# A helical minibinder against a NeuD-family sugar O-acyltransferase

The target was a sugar O-acyltransferase of the NeuD family of sialic acid O-acetyltransferases, or possibly one domain of it.

Target sequence: MANPDLVAVGMCGNLLEIWEALEASYRITAILDDNPALQGTAFEGVPIRPMAEATAFPDARFLFLIGSERTFRIRHEIVARLGLPASRFATVVHPSAAVSRFATLGHGVGIYAGAVVTSNAVIGEHVLILPQTVVHHDVTIGACSLVGSGCILAGGVQVGERCYIGSGSRIRPGITVGGGSLVGMGAVVTRDVAPGSVVAGVPARPV

The starting design was a 76-residue minibinder: MPEFSPEFLRELRSFLAQLGLSEQFEGYDFNNPEDVSEIIQYARFYAAAGDTETSSAILEILRRHAQERARRRRRR

This is the structural model for those sequences.
């Protein structure tokens, strides 16, 4: 029995950190990246192709991995331009992660090594939750948000769409982080964050 | 060892400034393939938003980058 095909979108650190989990469950048939300097190259024997070639893989599932502190606000536009329905995107959970059977994971979600997603959490499509982050009960994370490593999202936290939650940050129970916001690395968020804000520090303040 | 000379990088940053894009791409490393991939995604974003002037300016940056990479590969 052959593993199903998967196409990774983005030759980036997010791909590198989930590569072994992908290999465990999938045959990785291509990596899509539009950088012309990467064309004609390969990573671990897998060819790198332009993103327009997504349509050349009709039987593959996809995982959208593009995104950084610099691009988080446009991730939704990037993935939409692939022209693929949500059902074509796989949700991938690293074998060392713990995901509650009471949690809901959207399409194209990546849950990285050692992450914990507990009861009644709702994780939107294309959310990446990097290593060792804890998502407590009743947390919601909106579509296309990036959650860094080693974060603690306390019970009932609501993260909007298209957010960047910097590694090592702590968010107190019931806090809302408005869509399009950036929470700086190591921040301790004690108050709601207005949409489109950048907050950092202990306690976090607008910057 | 860096892929591009300091002289080329200075010229590219001067070109960014001439186009009014210095702030947008401040801190980007044109020797880092992931950073170049991000610049490309911004070019596509501006084109989709109908900002053809900004998109064209970004594509020119990428054209210069690609030309310099090809030139360096031929010298190898």
């Amino acid at each position: 029995m052959a593993n199903p095909d998967l196409v990774a979108v983005g030759m980036c650190g997010n791909l590198l950190e989930i590569w072994e989990a992908l290999e465990a469950s999938y045959r990785i048939t291509a990596i899509l990246d539009d950088n012309p300097a990467l064309q004609g190259t390969a990573f671990e024997g897998v060819p790198i192709r332009p993103m327009a070639e997504a349509t050349a893989f009709p039987d593959a599932r996809f995982l959208f991995l593009i995104g950084s502190e610099r691009t988080f606000r446009i991730r939704h536009e990037i993935v939409a331009r692939l022209g693929l329905p949500a059902s074509r995107f796989a949700t991938v959970v690293h074998p060392s992660a713990a995901v509650s059977r009471f949690a809901t994971l959207g399409h194209g979600v990546g849950i990285y090594a050692g992450a914990v997603v507990t009861s009644n959490a709702v994780i939107g499509e294309h959310v990446l939750i990097l290593p060792q982050t804890v998502v407590h009960h009743d947390v919601t994370i909106g579509a296309c948000s990036l959650v860094g490593s080693g974060c603690i999202l306390a019970g009932g936290v609501q993260v909007g769409e298209r957010c960047y939650i910097g590694s090592g940050s702590r968010i107190r129970p019931g806090i809302t982080v408005g869509g399009g916001s950036l929470v700086g690395m190591g921040a301790v968020v004690t108050r709601d964050v207005a949409p489109g804000s950048v907050v950092a520090g202990v306690p976090a303040r607008p910057v | 060892m860096p892929e591009f000379s300091p002289e080329f990088l200075r010229e590219l940053r001067s070109f960014l400034a001439q186009l009014g894009l210095s702030e947008q791409f401040e801190g980007y490393d044109f020797n880092n393939p992931e950073d170049v991939s991000e610049i490309i995604q911004y070019a596509r974003f501006y084109a989709a938003a109908g900002d053809t002037e900004t998109s064209s300016a970004i594509l020119e940056i990428l054209r210069r980058h690609a030309q310099e990479r090809a030139r360096r590969r031929r010298r190898r």

The site comprised the target's Cys12 and Gly13, the stretch from Asp33 to Leu38, a loop bearing Ser68, Arg70 and Thr71, and a helix presenting Ile74, Glu77, Ile78 and Arg81. The binder met it mainly with its third helix.

All structures and binding effects described here came from computation rather than measurement. Each variant was made from the best design so far and compared with it. Target residues are always identified as such; all others belong to the binder.

## The charged contacts

The first variant changed Glu38 to Arg, Arg44 to Lys and Arg69 to Gln. Glu38 had hydrogen-bonded to target Ser68 and packed on target Thr71. Arg44 had formed a salt bridge with target Asp34 while lying against target Arg81, and Arg69 had touched target Ala37. The prediction was a severe impairment, with no reliable bound arrangement. A positive charge beside target Arg70 was a plausible cause, although the replacements could not be separated.

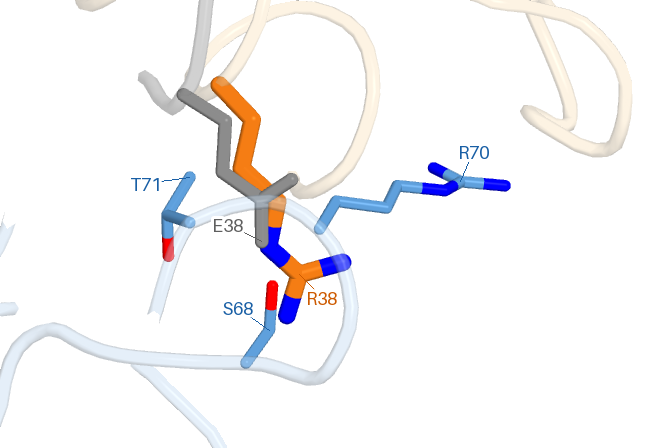
Glu38 to Arg, laid onto the earlier pose near target Ser68, Arg70 and Thr71, with the old side chain gray, the new one orange and target residues blue. Throughout, dashed lines are the polar contacts of just the one model drawn; the text counts only contacts that most of the models share.

Glu34, which packed on target Cys12 and hydrogen-bonded to the backbone of target Gly13, was next changed to Asp. Predicted affinity fell sharply, and the binder's placement became uncertain. Asp kept the charge but was one methylene shorter, which suggested that reach mattered here.

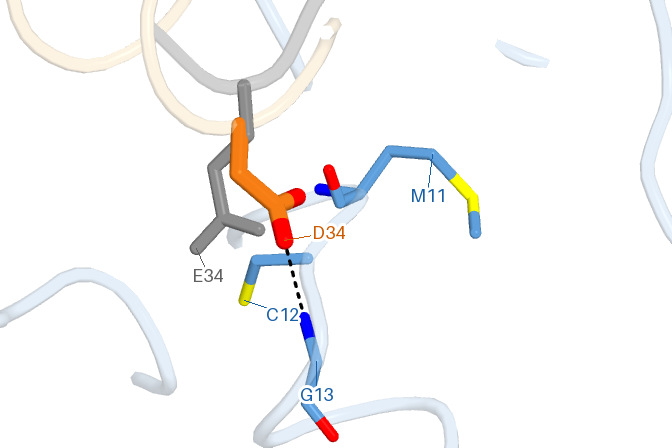
Glu34 to Asp, beside target Met11, Cys12 and Gly13.

Another variant combined Arg44 to His, between target Asp34 and Arg81, with Phe45 to Leu, where the ring had rested on target Ile74 and Glu77. Modelled binding went up, and both replacements were carried forward. His44 hydrogen-bonded to target Asp34 and still packed on target Arg81, while Leu45 kept the partners of Phe45. Elsewhere, the backbone bond from Gly27 to target Arg70 and the packing of Tyr42 on target Thr71 were lost. A largely neutral histidine may have relieved repulsion from target Arg81, though Leu45 could also have contributed.

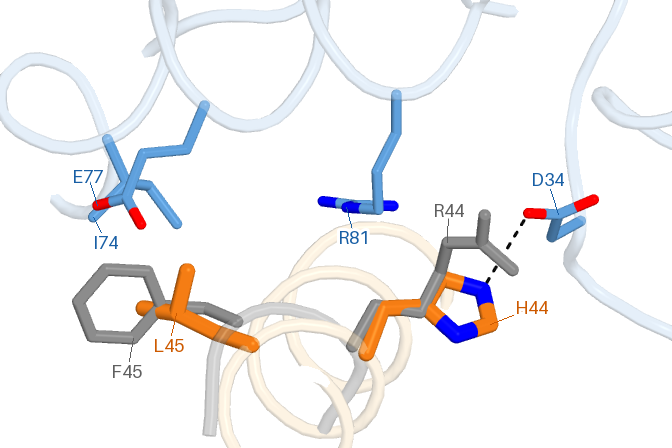
Arg44 to His and Phe45 to Leu, with target Asp34, Ile74, Glu77 and Arg81.

Gln41 to Glu, His44 to Arg and His65 to Tyr followed together. Gln41 had packed on target Ile78 and hydrogen-bonded to target Arg81, His44 had bridged target Asp34 and Arg81, and His65 had no lasting contact. The computed result was a large loss, without a dependable pose. Restoring the like charge, or placing a carboxylate against target Ile78, might have been responsible.

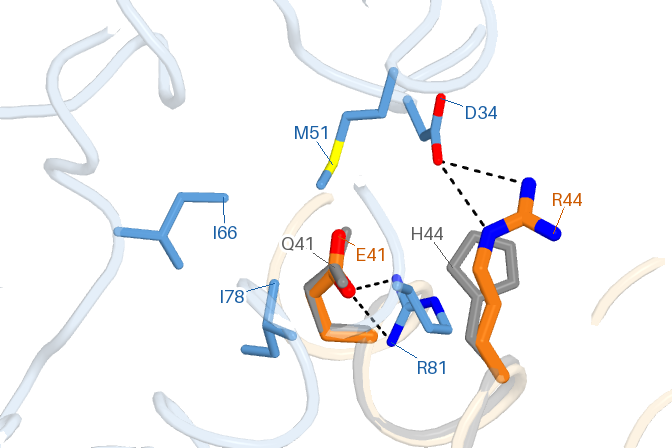
Gln41 to Glu and His44 to Arg, among target Asp34, Met51, Ile66, Ile78 and Arg81.

## The aromatic side chains and the Arg70 loop

Tyr42, which hydrogen-bonded to the backbone of target Arg70 and packed on target Ile74, was changed to Met. This was expected to weaken binding, and no convincing complex emerged. Methionine offered a hydrophobic surface but lacked the ring and hydroxyl that probably secured this contact.

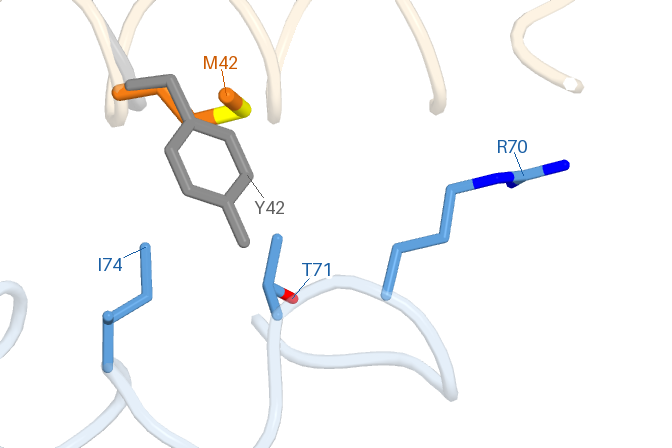
Tyr42 to Met, near target Arg70, Thr71 and Ile74.

Tyr28 to Ile was paired with His44 to Trp. Tyr28 had lain against target Arg70, and His44 had hydrogen-bonded to target Asp34. A major impairment was predicted, with the binding mode unresolved. Tryptophan may have been too bulky, or isoleucine a poor substitute for an aromatic face against arginine.

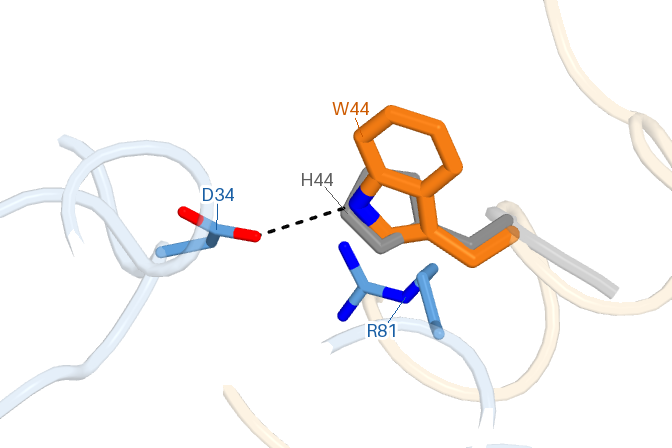
His44 to Trp, with target Asp34 and Arg81.

The next variant changed Tyr28 to Glu and Glu38 to Leu. Both had touched target Arg70, Glu38 now through a salt bridge alongside its contacts with target Ser68 and Thr71. Computed affinity dropped steeply, leaving no trustworthy pose. Leucine could make no polar side-chain bonds, and the new acid at position 28 apparently did not compensate.

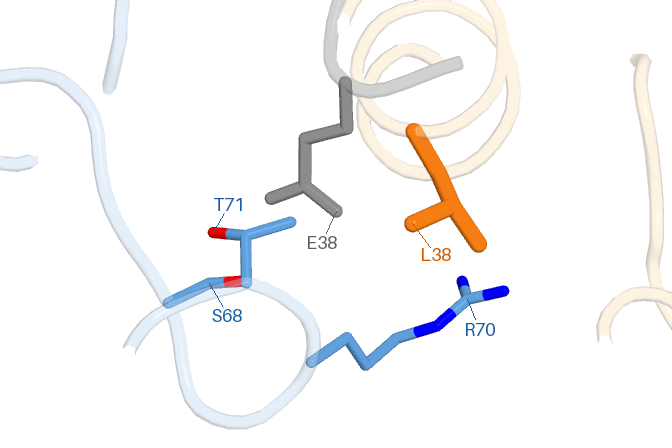
Glu38 to Leu, facing target Ser68, Arg70 and Thr71.

Glu38 to Val and Tyr42 to Phe altered the residues bonded to target Ser68 and Arg70. Predicted binding went far down, and the binder found no settled position. Both replacements removed hydrogen-bonding groups, so the value of the tyrosine hydroxyl alone remained unknown.

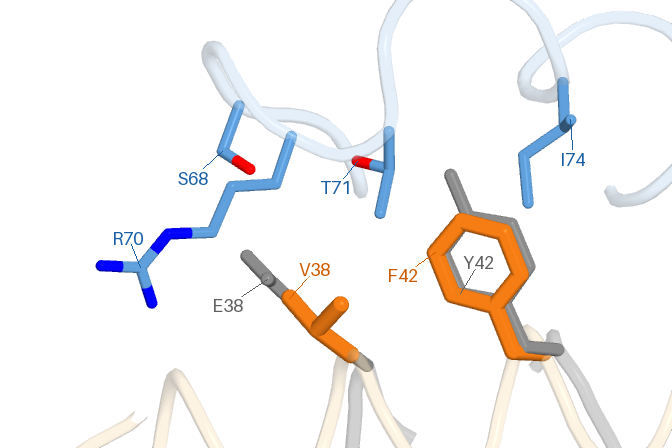
Glu38 to Val and Tyr42 to Phe, with target Ser68, Arg70, Thr71 and Ile74.

Glu38 to Asp was then tried alone, at the same contact with target Ser68, Arg70 and Thr71. The model indicated a heavy loss and gave no reliable geometry. Charge alone seemed insufficient, perhaps because the shorter chain could not reach its partners.

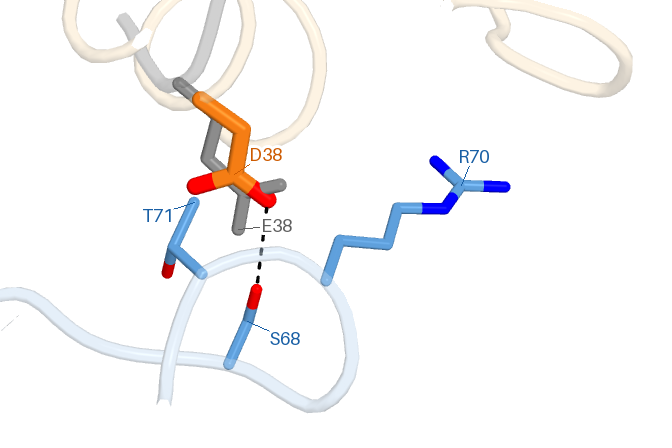
Glu38 to Asp, beside target Ser68, Arg70 and Thr71.

Glu38 to Ile set a branched hydrocarbon against that same target loop. Binding was expected to be much weaker, and the pose was again uncertain. Together with the Asp variant, this suggested a need for both length and a polar tip.

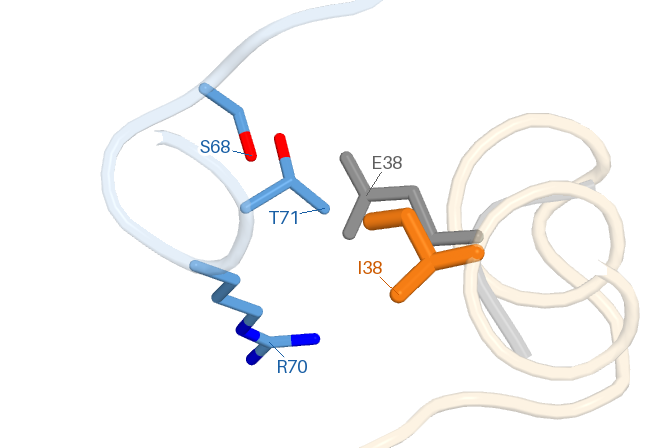
Glu38 to Ile, beside target Ser68, Arg70 and Thr71.

## Along the face of the third helix

Ser37, a hydrogen-bond partner of target Asp33, was changed to Lys. A large impairment was the predicted outcome, with no credible docking. Although lysine complemented the aspartate's charge, it probably did not fit the space serine had occupied.

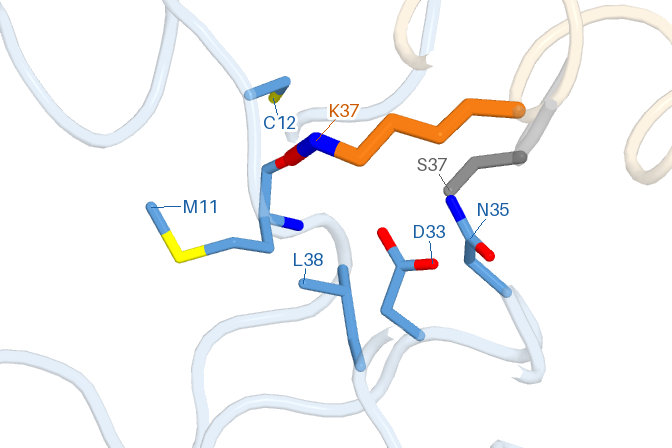
Ser37 to Lys, among target Met11, Cys12, Asp33, Asn35 and Leu38.

Ile40 to Lys changed a residue packed on target Asp34 and Asn35. Modelled affinity fell markedly, and no clear bound state was found. Here too, a nearby acid seemed unable to offset a long, charged side chain in close quarters.

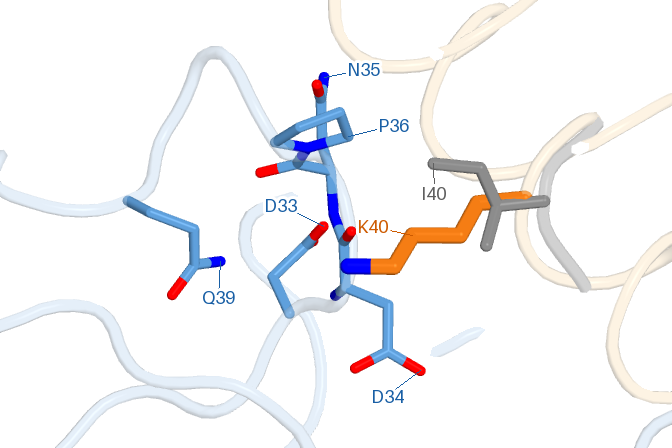
Ile40 to Lys, laid onto the earlier pose near target Asp33, Asp34, Asn35 and Pro36.

Glu38 to His, at the target's Arg70 loop, came with Leu45 to Arg, where leucine had packed on target Ile74 and Glu77. Computed binding declined greatly, without a well-defined complex. Losing the glutamate might have sufficed, so the effect of Arg45 could not be judged.

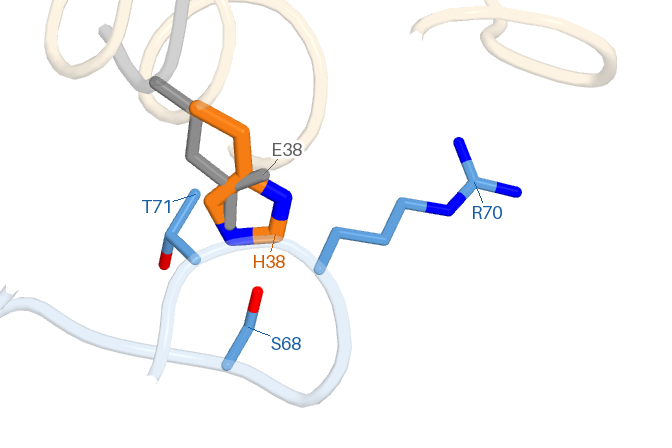
Glu38 to His, with target Ser68, Arg70 and Thr71.

## The rim and the Asp34 to Pro36 stretch

Ala48 to Asp and Ala49 to Lys changed residues that had made no steady contact. The result was a predicted gain, and both were kept. Asp48 formed a salt bridge with target Arg81, the likeliest explanation although never tested alone, while Lys49 had no regular partner. Gly27 regained its bond to target Arg70, whereas the Glu38 salt bridge and the bond from Gln41 to target Arg81 dropped out.

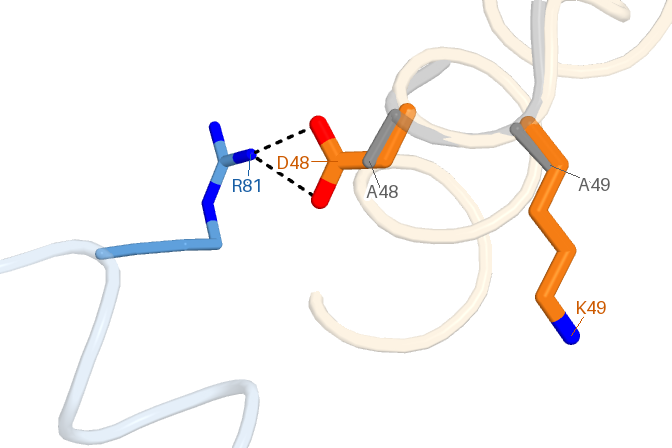
Ala48 to Asp and Ala49 to Lys, near target Arg81.

Ser5 to Glu, Ile40 to Val and Leu59 to Met came next. Of the old residues, only Ile40 had consistently touched the target, at Asp34 and Asn35. The combination was expected to strengthen binding and was retained. Val40 packed only on target Asp34, and Glu5 made no steady contact. Met59, Leu62 and Arg63 now met target Pro36, and Gln41 recovered its hydrogen bond. A smaller residue 40 may have let the fourth helix approach, but the credit could not be apportioned.

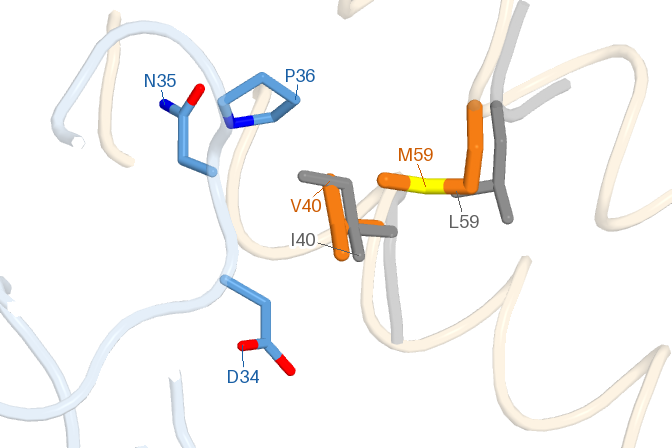
Ile40 to Val and Leu59 to Met, with target Asp34, Asn35 and Pro36.

Val40, resting on target Asp34, was then changed to Ala. An improvement was predicted, and the replacement was carried forward. Ala40 kept that contact and Tyr42 regained target Thr71, although Met59 and Arg63 left target Pro36. Alanine's small size and preference for helices probably helped the binder seat, consistent with the Lys and Val variants.

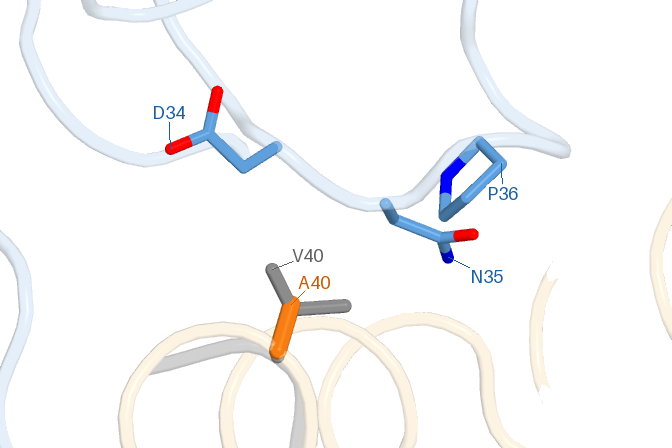
Val40 to Ala, beside target Asp34, Asn35 and Pro36.

## The contact with Ile74

Tyr42 to Ile replaced the side chain that bonded to the backbone of target Arg70 and packed on target Thr71 and Ile74. Predicted affinity fell. Ile42 only grazed target Ile74. Glu38 gained a hydrogen bond to target Thr71, while Gln41 exchanged its bond to target Arg81 for one to target Asp34 and touched target Met51. These adjustments apparently did not make up for the missing ring and hydroxyl.

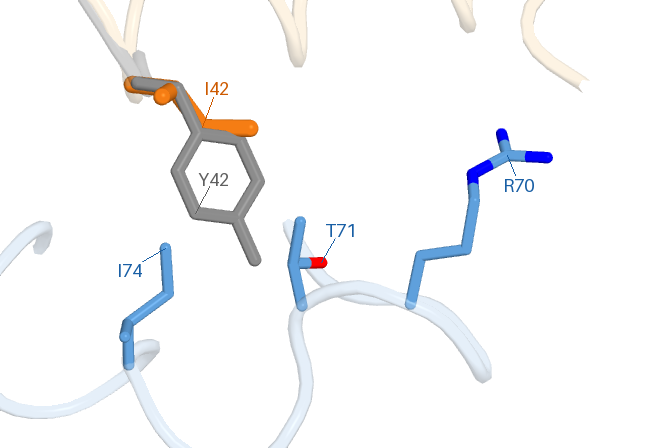
Tyr42 to Ile, near target Arg70, Thr71 and Ile74.

## The interface as a whole

The best design overall carried Glu5, Ala40, His44, Leu45, Asp48, Lys49 and Met59. It was predicted to bind far better than the starting design, through a confidently modelled interface.

Final sequence: MPEFEPEFLRELRSFLAQLGLSEQFEGYDFNNPEDVSEIAQYAHLYADKGDTETSSAIMEILRRHAQERARRRRRR

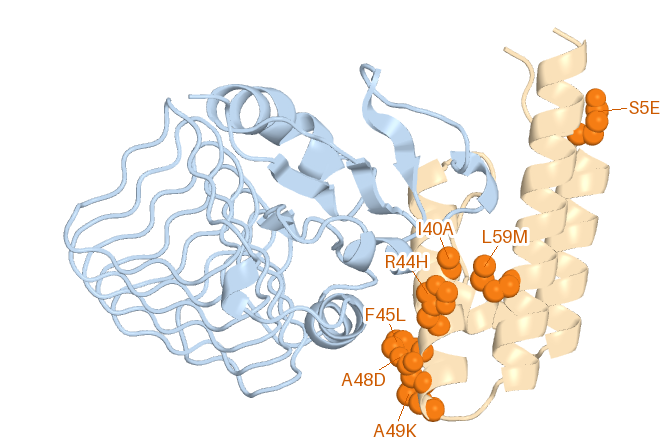
The final complex, with the target pale blue, the binder pale orange and side chains that differ from the start shown as orange spheres.

The predictions favored full-length glutamates at positions 34 and 38, reaching target Gly13 and the Ser68 to Thr71 loop, with Tyr42 spanning target Arg70 and Ile74. They favored small residues against the target's Asp33 to Asn35 stretch, namely Ser37 and Ala40. Tyr28 and Asp35 flanked target Arg70, and Leu62 and Ala66 covered target Pro36, although none of these was tested alone.

On evidence from combined replacements, the target's Ile74 to Arg81 helix was best met by neutral, polar Gln41 and His44, hydrophobic Leu45 and acidic Asp48. The predictions argued against shortening either key glutamate, removing the acid at 38, exchanging Tyr42 for an aliphatic residue, or putting lysine at 37 or 40. Less firmly, they discouraged a positive or very bulky side chain at 44.